# Substitutions in an antibody Fv directed at an archaeal HTH domain-containing protein

The target was an HTH domain-containing protein from an Altiarchaeales archaeon.

Target sequence: MKSELSPIDNAIVKTIKDARRPISTYKLAKETKLSWSTVNSHCYKLKSFGILDMMSKRTPFGQKKMLWSVVKRR

Starting Fv (heavy and light chains, each numbered sequentially): VH: QVQLVQSGAEVKKPGASVKVSCKASGYTLTNSYIQWVRQAPGQGLEWMGEIRWSNGKAEYTENFKDRVTMTRDTSTSTVYMELSSLRSEDTAVYYCARVPSYFDPNRGNEVWGQGTLVTVSS VL: DIQMTQSPSSLSASVGDRVTITCGASENDGYYLNWYQQKPGKAPKLLIYGASNLADGVPSRFSGSGSGTDFTLTISSLQPEDFATYYCQNDFSETDTFGQGTKVEIK

Nothing was assayed; all structures and effects on binding were predicted by a model.

## Step 1

Heavy p.Ser101Asp and p.Phe103Tyr with light p.Tyr32Thr lowered predicted affinity relative to the starting design. No reliable pose emerged. Heavy Ser101 had rested against target Asp18, so a second carboxylate there may have been repelled. Light Tyr32 had covered target Pro22 and Ser69, which threonine might not reach.

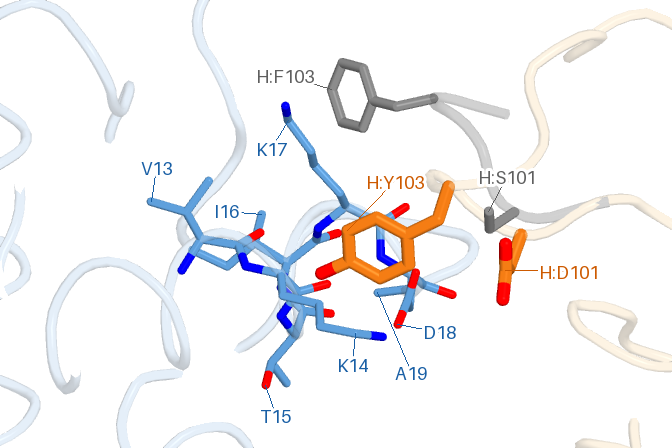
Heavy p.Phe103Tyr and p.Ser101Asp, overlaid on the earlier pose near target Lys17 and Asp18, with old side chains gray, new ones orange and target residues blue. Each close-up shows one of several predicted models, with close polar atoms joined by dashes; only those that persist from model to model count as bonds in the text.

## Step 2

For heavy p.Val99Trp with light p.Asn28Arg and p.Tyr32Val, the computed outcome against the starting design was a loss. The complex could not be placed confidently. Tryptophan may have crowded target Arg20, where heavy Val99 had packed, and light position 32 again lacked its ring.

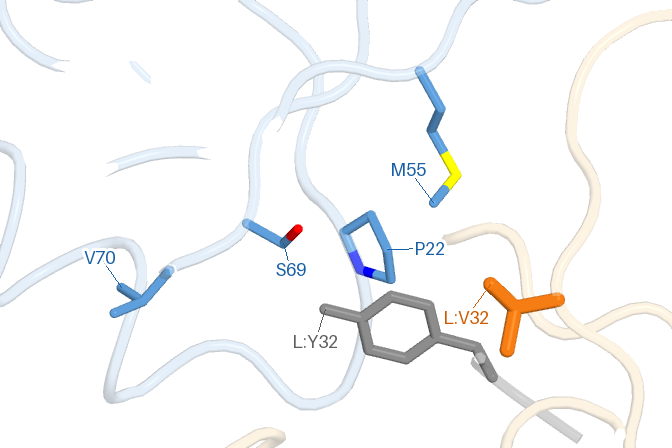
Light p.Tyr32Val near target Pro22 and Ser69.

## Step 3

With heavy p.Phe103Tyr and light p.Gly30Ser and p.Tyr31Asp in place, the binder was predicted to roughly match the starting design, which was retained. Heavy Tyr103 kept the packing on target Lys17 and Val70, added Ile16 and hydrogen-bonded to the Val70 backbone. Around target Lys72, light Ser30 gained a backbone hydrogen bond, light Gly50 lost one, and light Asp31 only grazed where tyrosine had packed. These exchanges may have cancelled.

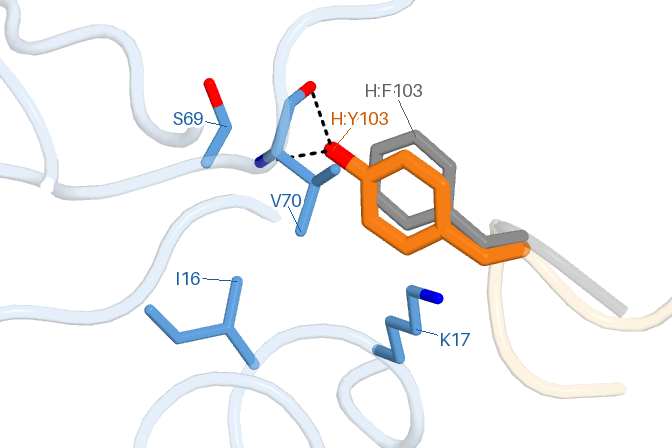
Heavy p.Phe103Tyr near target Ile16, Lys17 and Val70.

## Step 4

Introducing heavy p.Ser101Tyr and p.Tyr102Lys with light p.Glu94Arg gave looser modelled binding. Without a dependable pose, the cause remained uncertain. Light Glu94 had formed a salt bridge with target Lys65, which arginine could not preserve, and both new cations were probably ill suited to this basic surface.

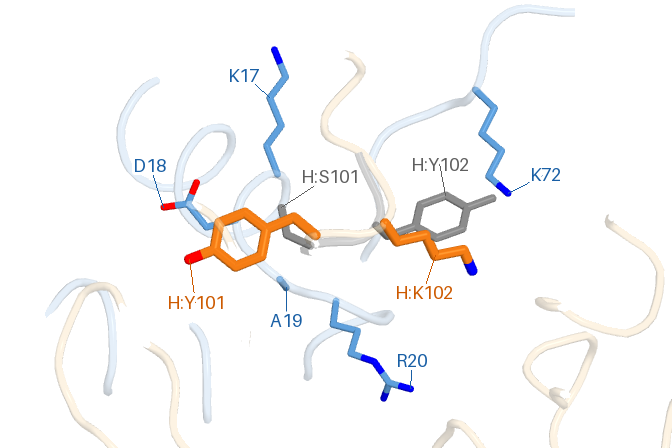
Heavy p.Ser101Tyr and p.Tyr102Lys near target Asp18, Ala19 and Arg20.

## Step 5

Heavy p.Ser101Ala and p.Phe103Tyr with light p.Asp91Phe produced a large gain in predicted affinity, and the variant became the current lead. In CDR-H3, Ala101 still packed on target Asp18, and Tyr103 again bonded to the target Val70 backbone. Light Phe91 replaced a salt bridge to target Arg20 with packing, while light Gly50 lost its bond to target Lys72.

An aromatic ring can lie favorably against arginine, and heavy Glu50 and light Asp96 already supplied countercharge. Heavy Tyr103 had brought no net gain in step 3, suggesting that the other substitutions mattered, although none was isolated.

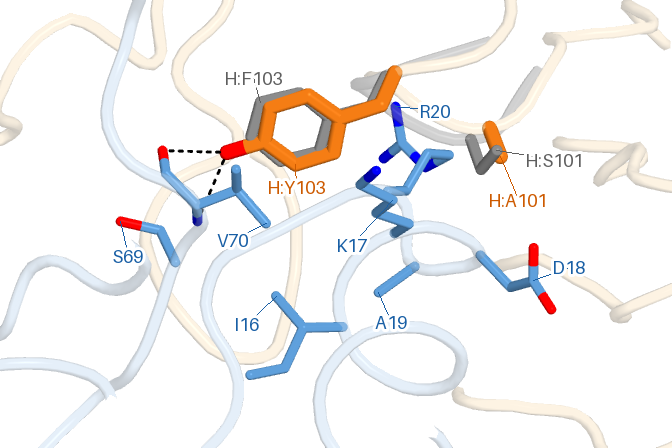
Heavy p.Phe103Tyr and p.Ser101Ala near target Lys17, Asp18 and Val70.

## Step 6

For heavy p.Asn31Asp and p.Tyr103Gly with light p.Tyr32Gly, the computed outcome against the current lead was a large loss. No credible pose was obtained. The glycines removed two rings, one from target Lys17 and Val70 and the other from target Pro22 and Ser69, probably costing packing and loop rigidity.

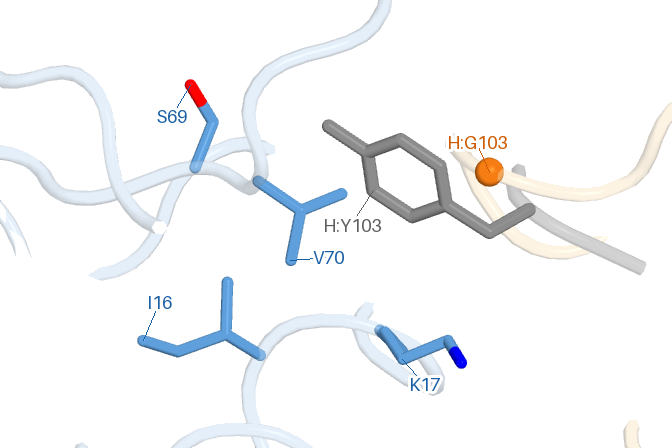
Heavy p.Tyr103Gly near target Lys17 and Val70.

## Step 7

With light p.Asp29Ile, p.Tyr31Asp and p.Thr95Val in place, the binder was predicted to outperform the current lead, and replaced it. Light Asp31 turned a marginal contact with target Lys72 into a salt bridge, and heavy Arg107 no longer lay close to the like-charged target Arg20. Light positions 29 and 95 still only brushed target Met55 and Arg21, respectively. Better charge matching was a plausible explanation, although Asp31 had formed no such bridge in step 3.

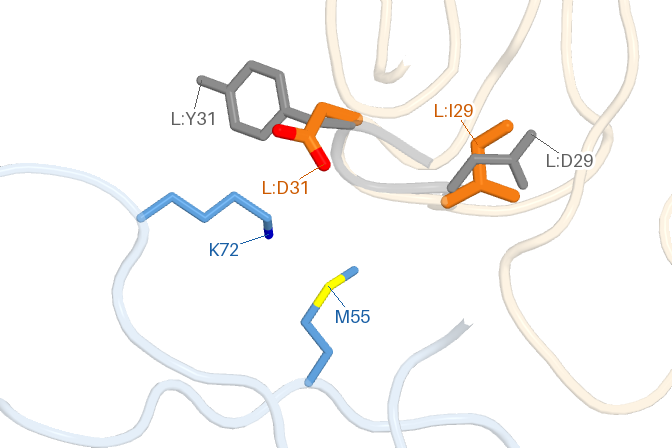
Light p.Tyr31Asp and p.Asp29Ile near target Lys72 and Met55.

## Step 8

Introducing heavy p.Tyr33Pro and p.Arg52Tyr with light p.Phe92Ile loosened modelled binding. Both heavy positions lost their polar bonds to target Asp18. Light Phe92 had spanned target Pro22, Met55 and Leu67, whereas isoleucine packed only on Met55. New CDR-L1 bonds to target Lys57 apparently did not compensate.

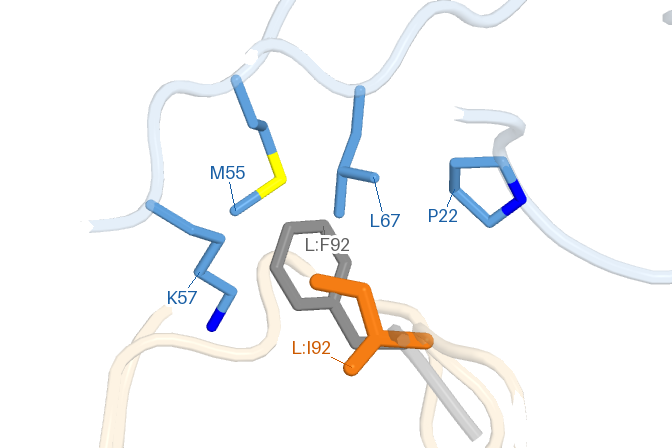
Light p.Phe92Ile near target Pro22, Met55 and Leu67.

## Step 9

Heavy p.Gln35Glu and p.Ala101His with light p.Asp31Ile reduced predicted affinity. Light Ile31 forfeited the salt bridge to target Lys72. Heavy His101 bonded to the target Lys17 backbone, but heavy Tyr33 and Tyr102 lost their bonds to the backbone of target Asp18 and Ala19, respectively. The larger side chain may have displaced this target loop.

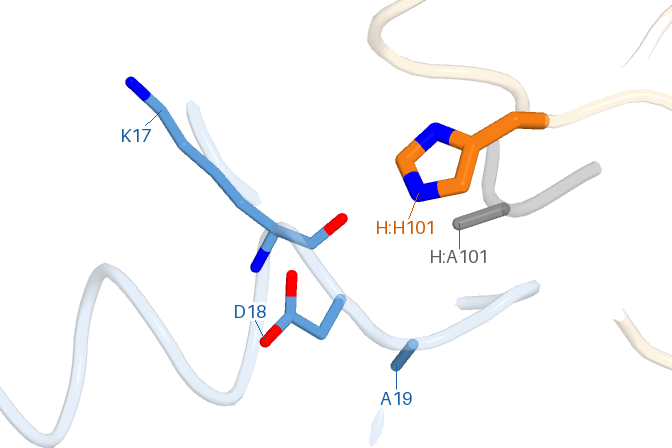
Heavy p.Ala101His near target Lys17, Asp18 and Ala19.

## Step 10

For heavy p.Tyr102Gly with light p.Ser93Ile and p.Asp96Pro, the computed outcome was a large loss. Light Pro96 gave up salt bridges to target Arg20 and Arg21, and light Ile93 traded a hydrogen bond to target Lys57 for packing. Heavy Gly102 kept only glancing contacts and heavy Tyr103 left target Val70, suggesting that CDR-H3 had loosened.

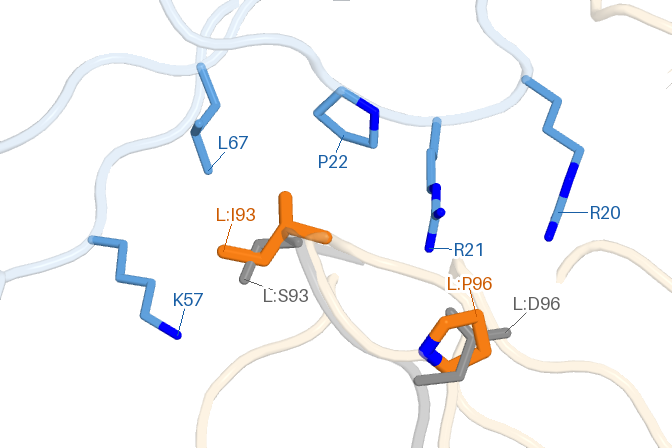
Light p.Ser93Ile and p.Asp96Pro near target Arg20, Arg21 and Lys57.

## Step 11

With light p.Phe91Ile, p.Phe92Ser and p.Asp96Thr in place, the binder was predicted to underperform the current lead. In CDR-L3, position 91 lost its backbone bond to target Arg21, and Ser92 exchanged hydrophobic packing for a hydrogen bond to target Lys57. Light Thr96 hydrogen-bonded to target Arg21, probably a poor replacement for two salt bridges.

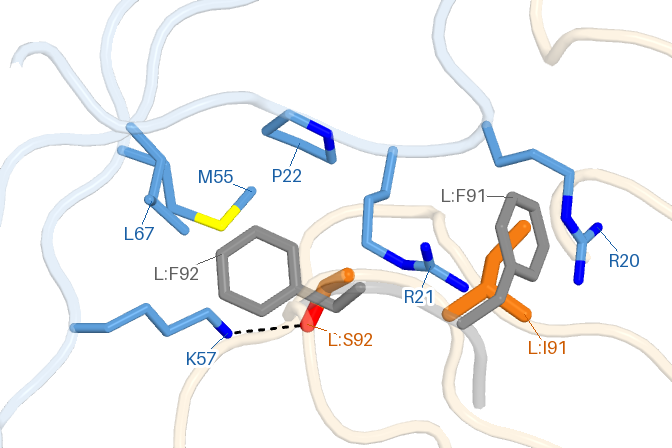
Light p.Phe92Ser and p.Phe91Ile near target Arg21, Pro22, Met55 and Leu67.

## Step 12

Introducing light p.Tyr32Val, p.Phe91Tyr and p.Asp96Glu made modelled binding much looser. Light Tyr91 and Glu96 preserved their predecessors' bonds, so those contacts did not explain the decline. However, light Val32 lost a hydrogen bond to target Lys72, and heavy Glu50 and Glu59 lost salt bridges to target Arg20 and Lys27, respectively. Even conservative substitutions may have disturbed the charge network.

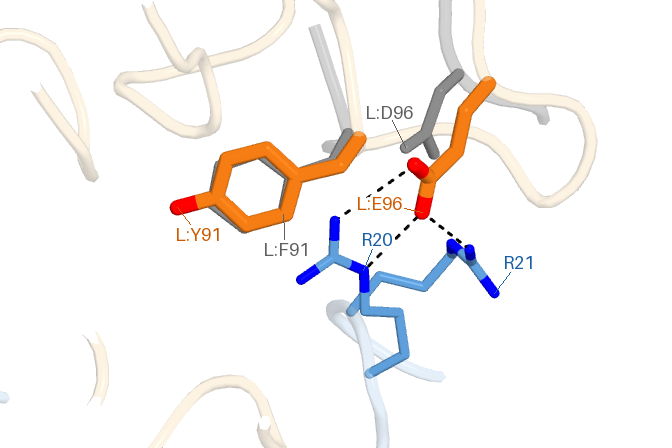
Light p.Asp96Glu and p.Phe91Tyr near target Arg20 and Arg21.

## Step 13

Heavy p.Tyr33Phe with light p.Ile29Val and p.Phe92His left predicted affinity about level, and the current lead was kept. Heavy Phe33 still packed on target Ala19 and Arg20, without the hydrogen bond to Asp18. Light His92 covered target Pro22 and Met55 and reached Lys57 instead of Leu67. The retained rings, perhaps helped by new CDR-L1 bonds to target Lys57, appeared sufficient.

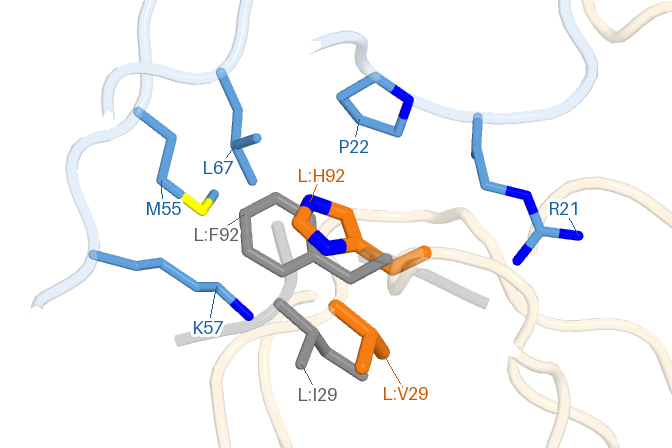
Light p.Phe92His and p.Ile29Val near target Pro22, Met55 and Lys57.

## Step 14

For heavy p.Val99Gln with light p.Phe91Glu and p.Phe92Tyr, the computed outcome was a loss. Heavy Gln99 hydrogen-bonded to target Arg20, and light Glu91 formed a salt bridge with it. Light Tyr92 kept its packing and bonded to the target Ser56 backbone. These bonds may not have repaid the cost of stripping water from polar groups where nonpolar side chains had been.

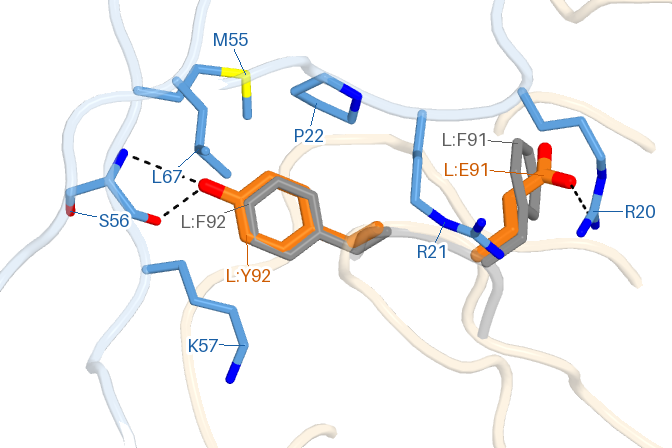
Light p.Phe92Tyr and p.Phe91Glu near target Arg20, Met55 and Ser56.

## Step 15

With heavy p.Arg52Lys and p.Asn109Ser and light p.Gly30Ser in place, the binder was predicted to roughly match the current lead, which was retained. Heavy position 52 switched its salt bridge from target Asp18 to Glu31, apparently an even exchange. Light Ser30 packed on target Met55, and heavy position 109 still made no stable contact.

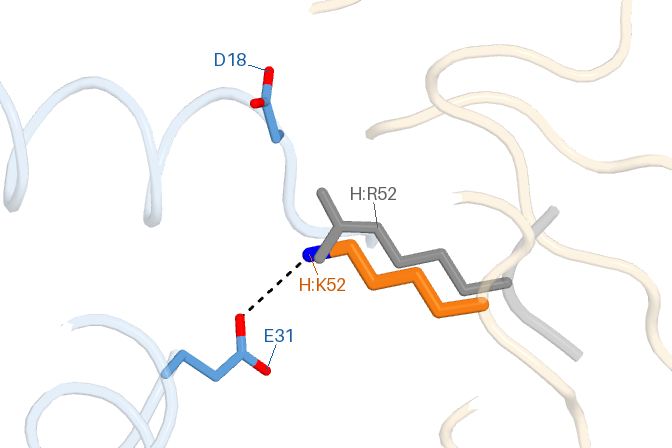
Heavy p.Arg52Lys near target Asp18 and Glu31.

## Step 16

Introducing heavy p.Tyr33Met with light p.Ser93Gln and p.Asp96Gln greatly loosened modelled binding. Heavy Met33 only skimmed the target loop that tyrosine had gripped. Light Gln93 bonded through the backbone to target Arg21 instead of to Lys57. Light Gln96 replaced both arginine salt bridges with a hydrogen bond to target Arg20, again suggesting a need for charge there.

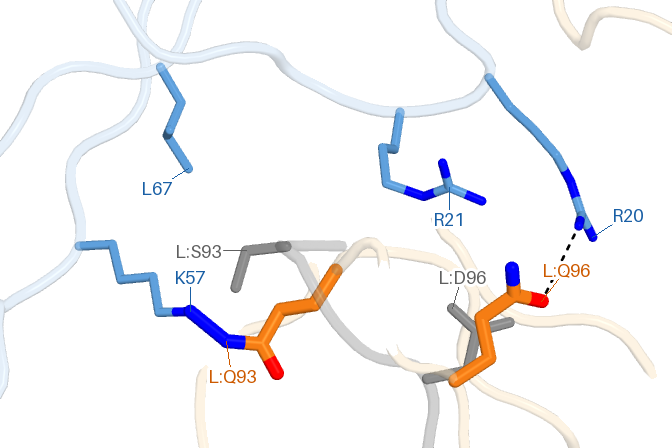
Light p.Ser93Gln and p.Asp96Gln near target Arg20, Arg21 and Lys57.

## Final design and target preferences

The best design came from step 7 and carried heavy p.Ser101Ala and p.Phe103Tyr with light p.Asp29Ile, p.Tyr31Asp, p.Asp91Phe and p.Thr95Val. It was predicted to bind far better than the starting design, with moderate confidence in its interface.

Final sequence: VH: QVQLVQSGAEVKKPGASVKVSCKASGYTLTNSYIQWVRQAPGQGLEWMGEIRWSNGKAEYTENFKDRVTMTRDTSTSTVYMELSSLRSEDTAVYYCARVPAYYDPNRGNEVWGQGTLVTVSS VL: DIQMTQSPSSLSASVGDRVTITCGASENIGDYLNWYQQKPGKAPKLLIYGASNLADGVPSRFSGSGSGTDFTLTISSLQPEDFATYYCQNFFSEVDTFGQGTKVEIK

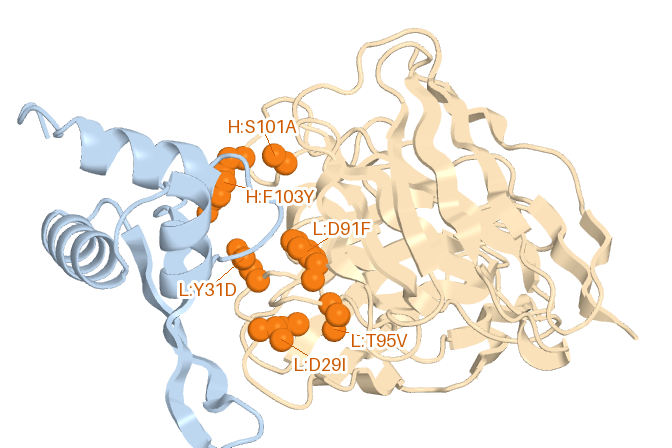
The final complex, with the target pale blue, the binder pale orange and substituted side chains as orange spheres.

Because substitutions were always combined, preferences at single positions remained inferences. The predictions favored meeting target Arg20 and Arg21 with two carboxylates, heavy Glu50 and light Asp96, flanked by nonpolar heavy Val99 and light Phe91. Further acids at light 31, light 94 and heavy 59 paired with target Lys72, Lys65 and Lys27, respectively, while either arginine or lysine at heavy 52 found an acidic partner.

The predictions also favored rings at heavy 33 and 102 along the target Asp18–Arg20 loop, at heavy 103 against Lys17 and Val70, and at light 32 and 92 around Pro22 and Met55. A small residue suited heavy 101. They disfavored removing those rings, placing bulk or negative charge at heavy 101, replacing light Asp96, and crowding target Arg20 with additional polar side chains.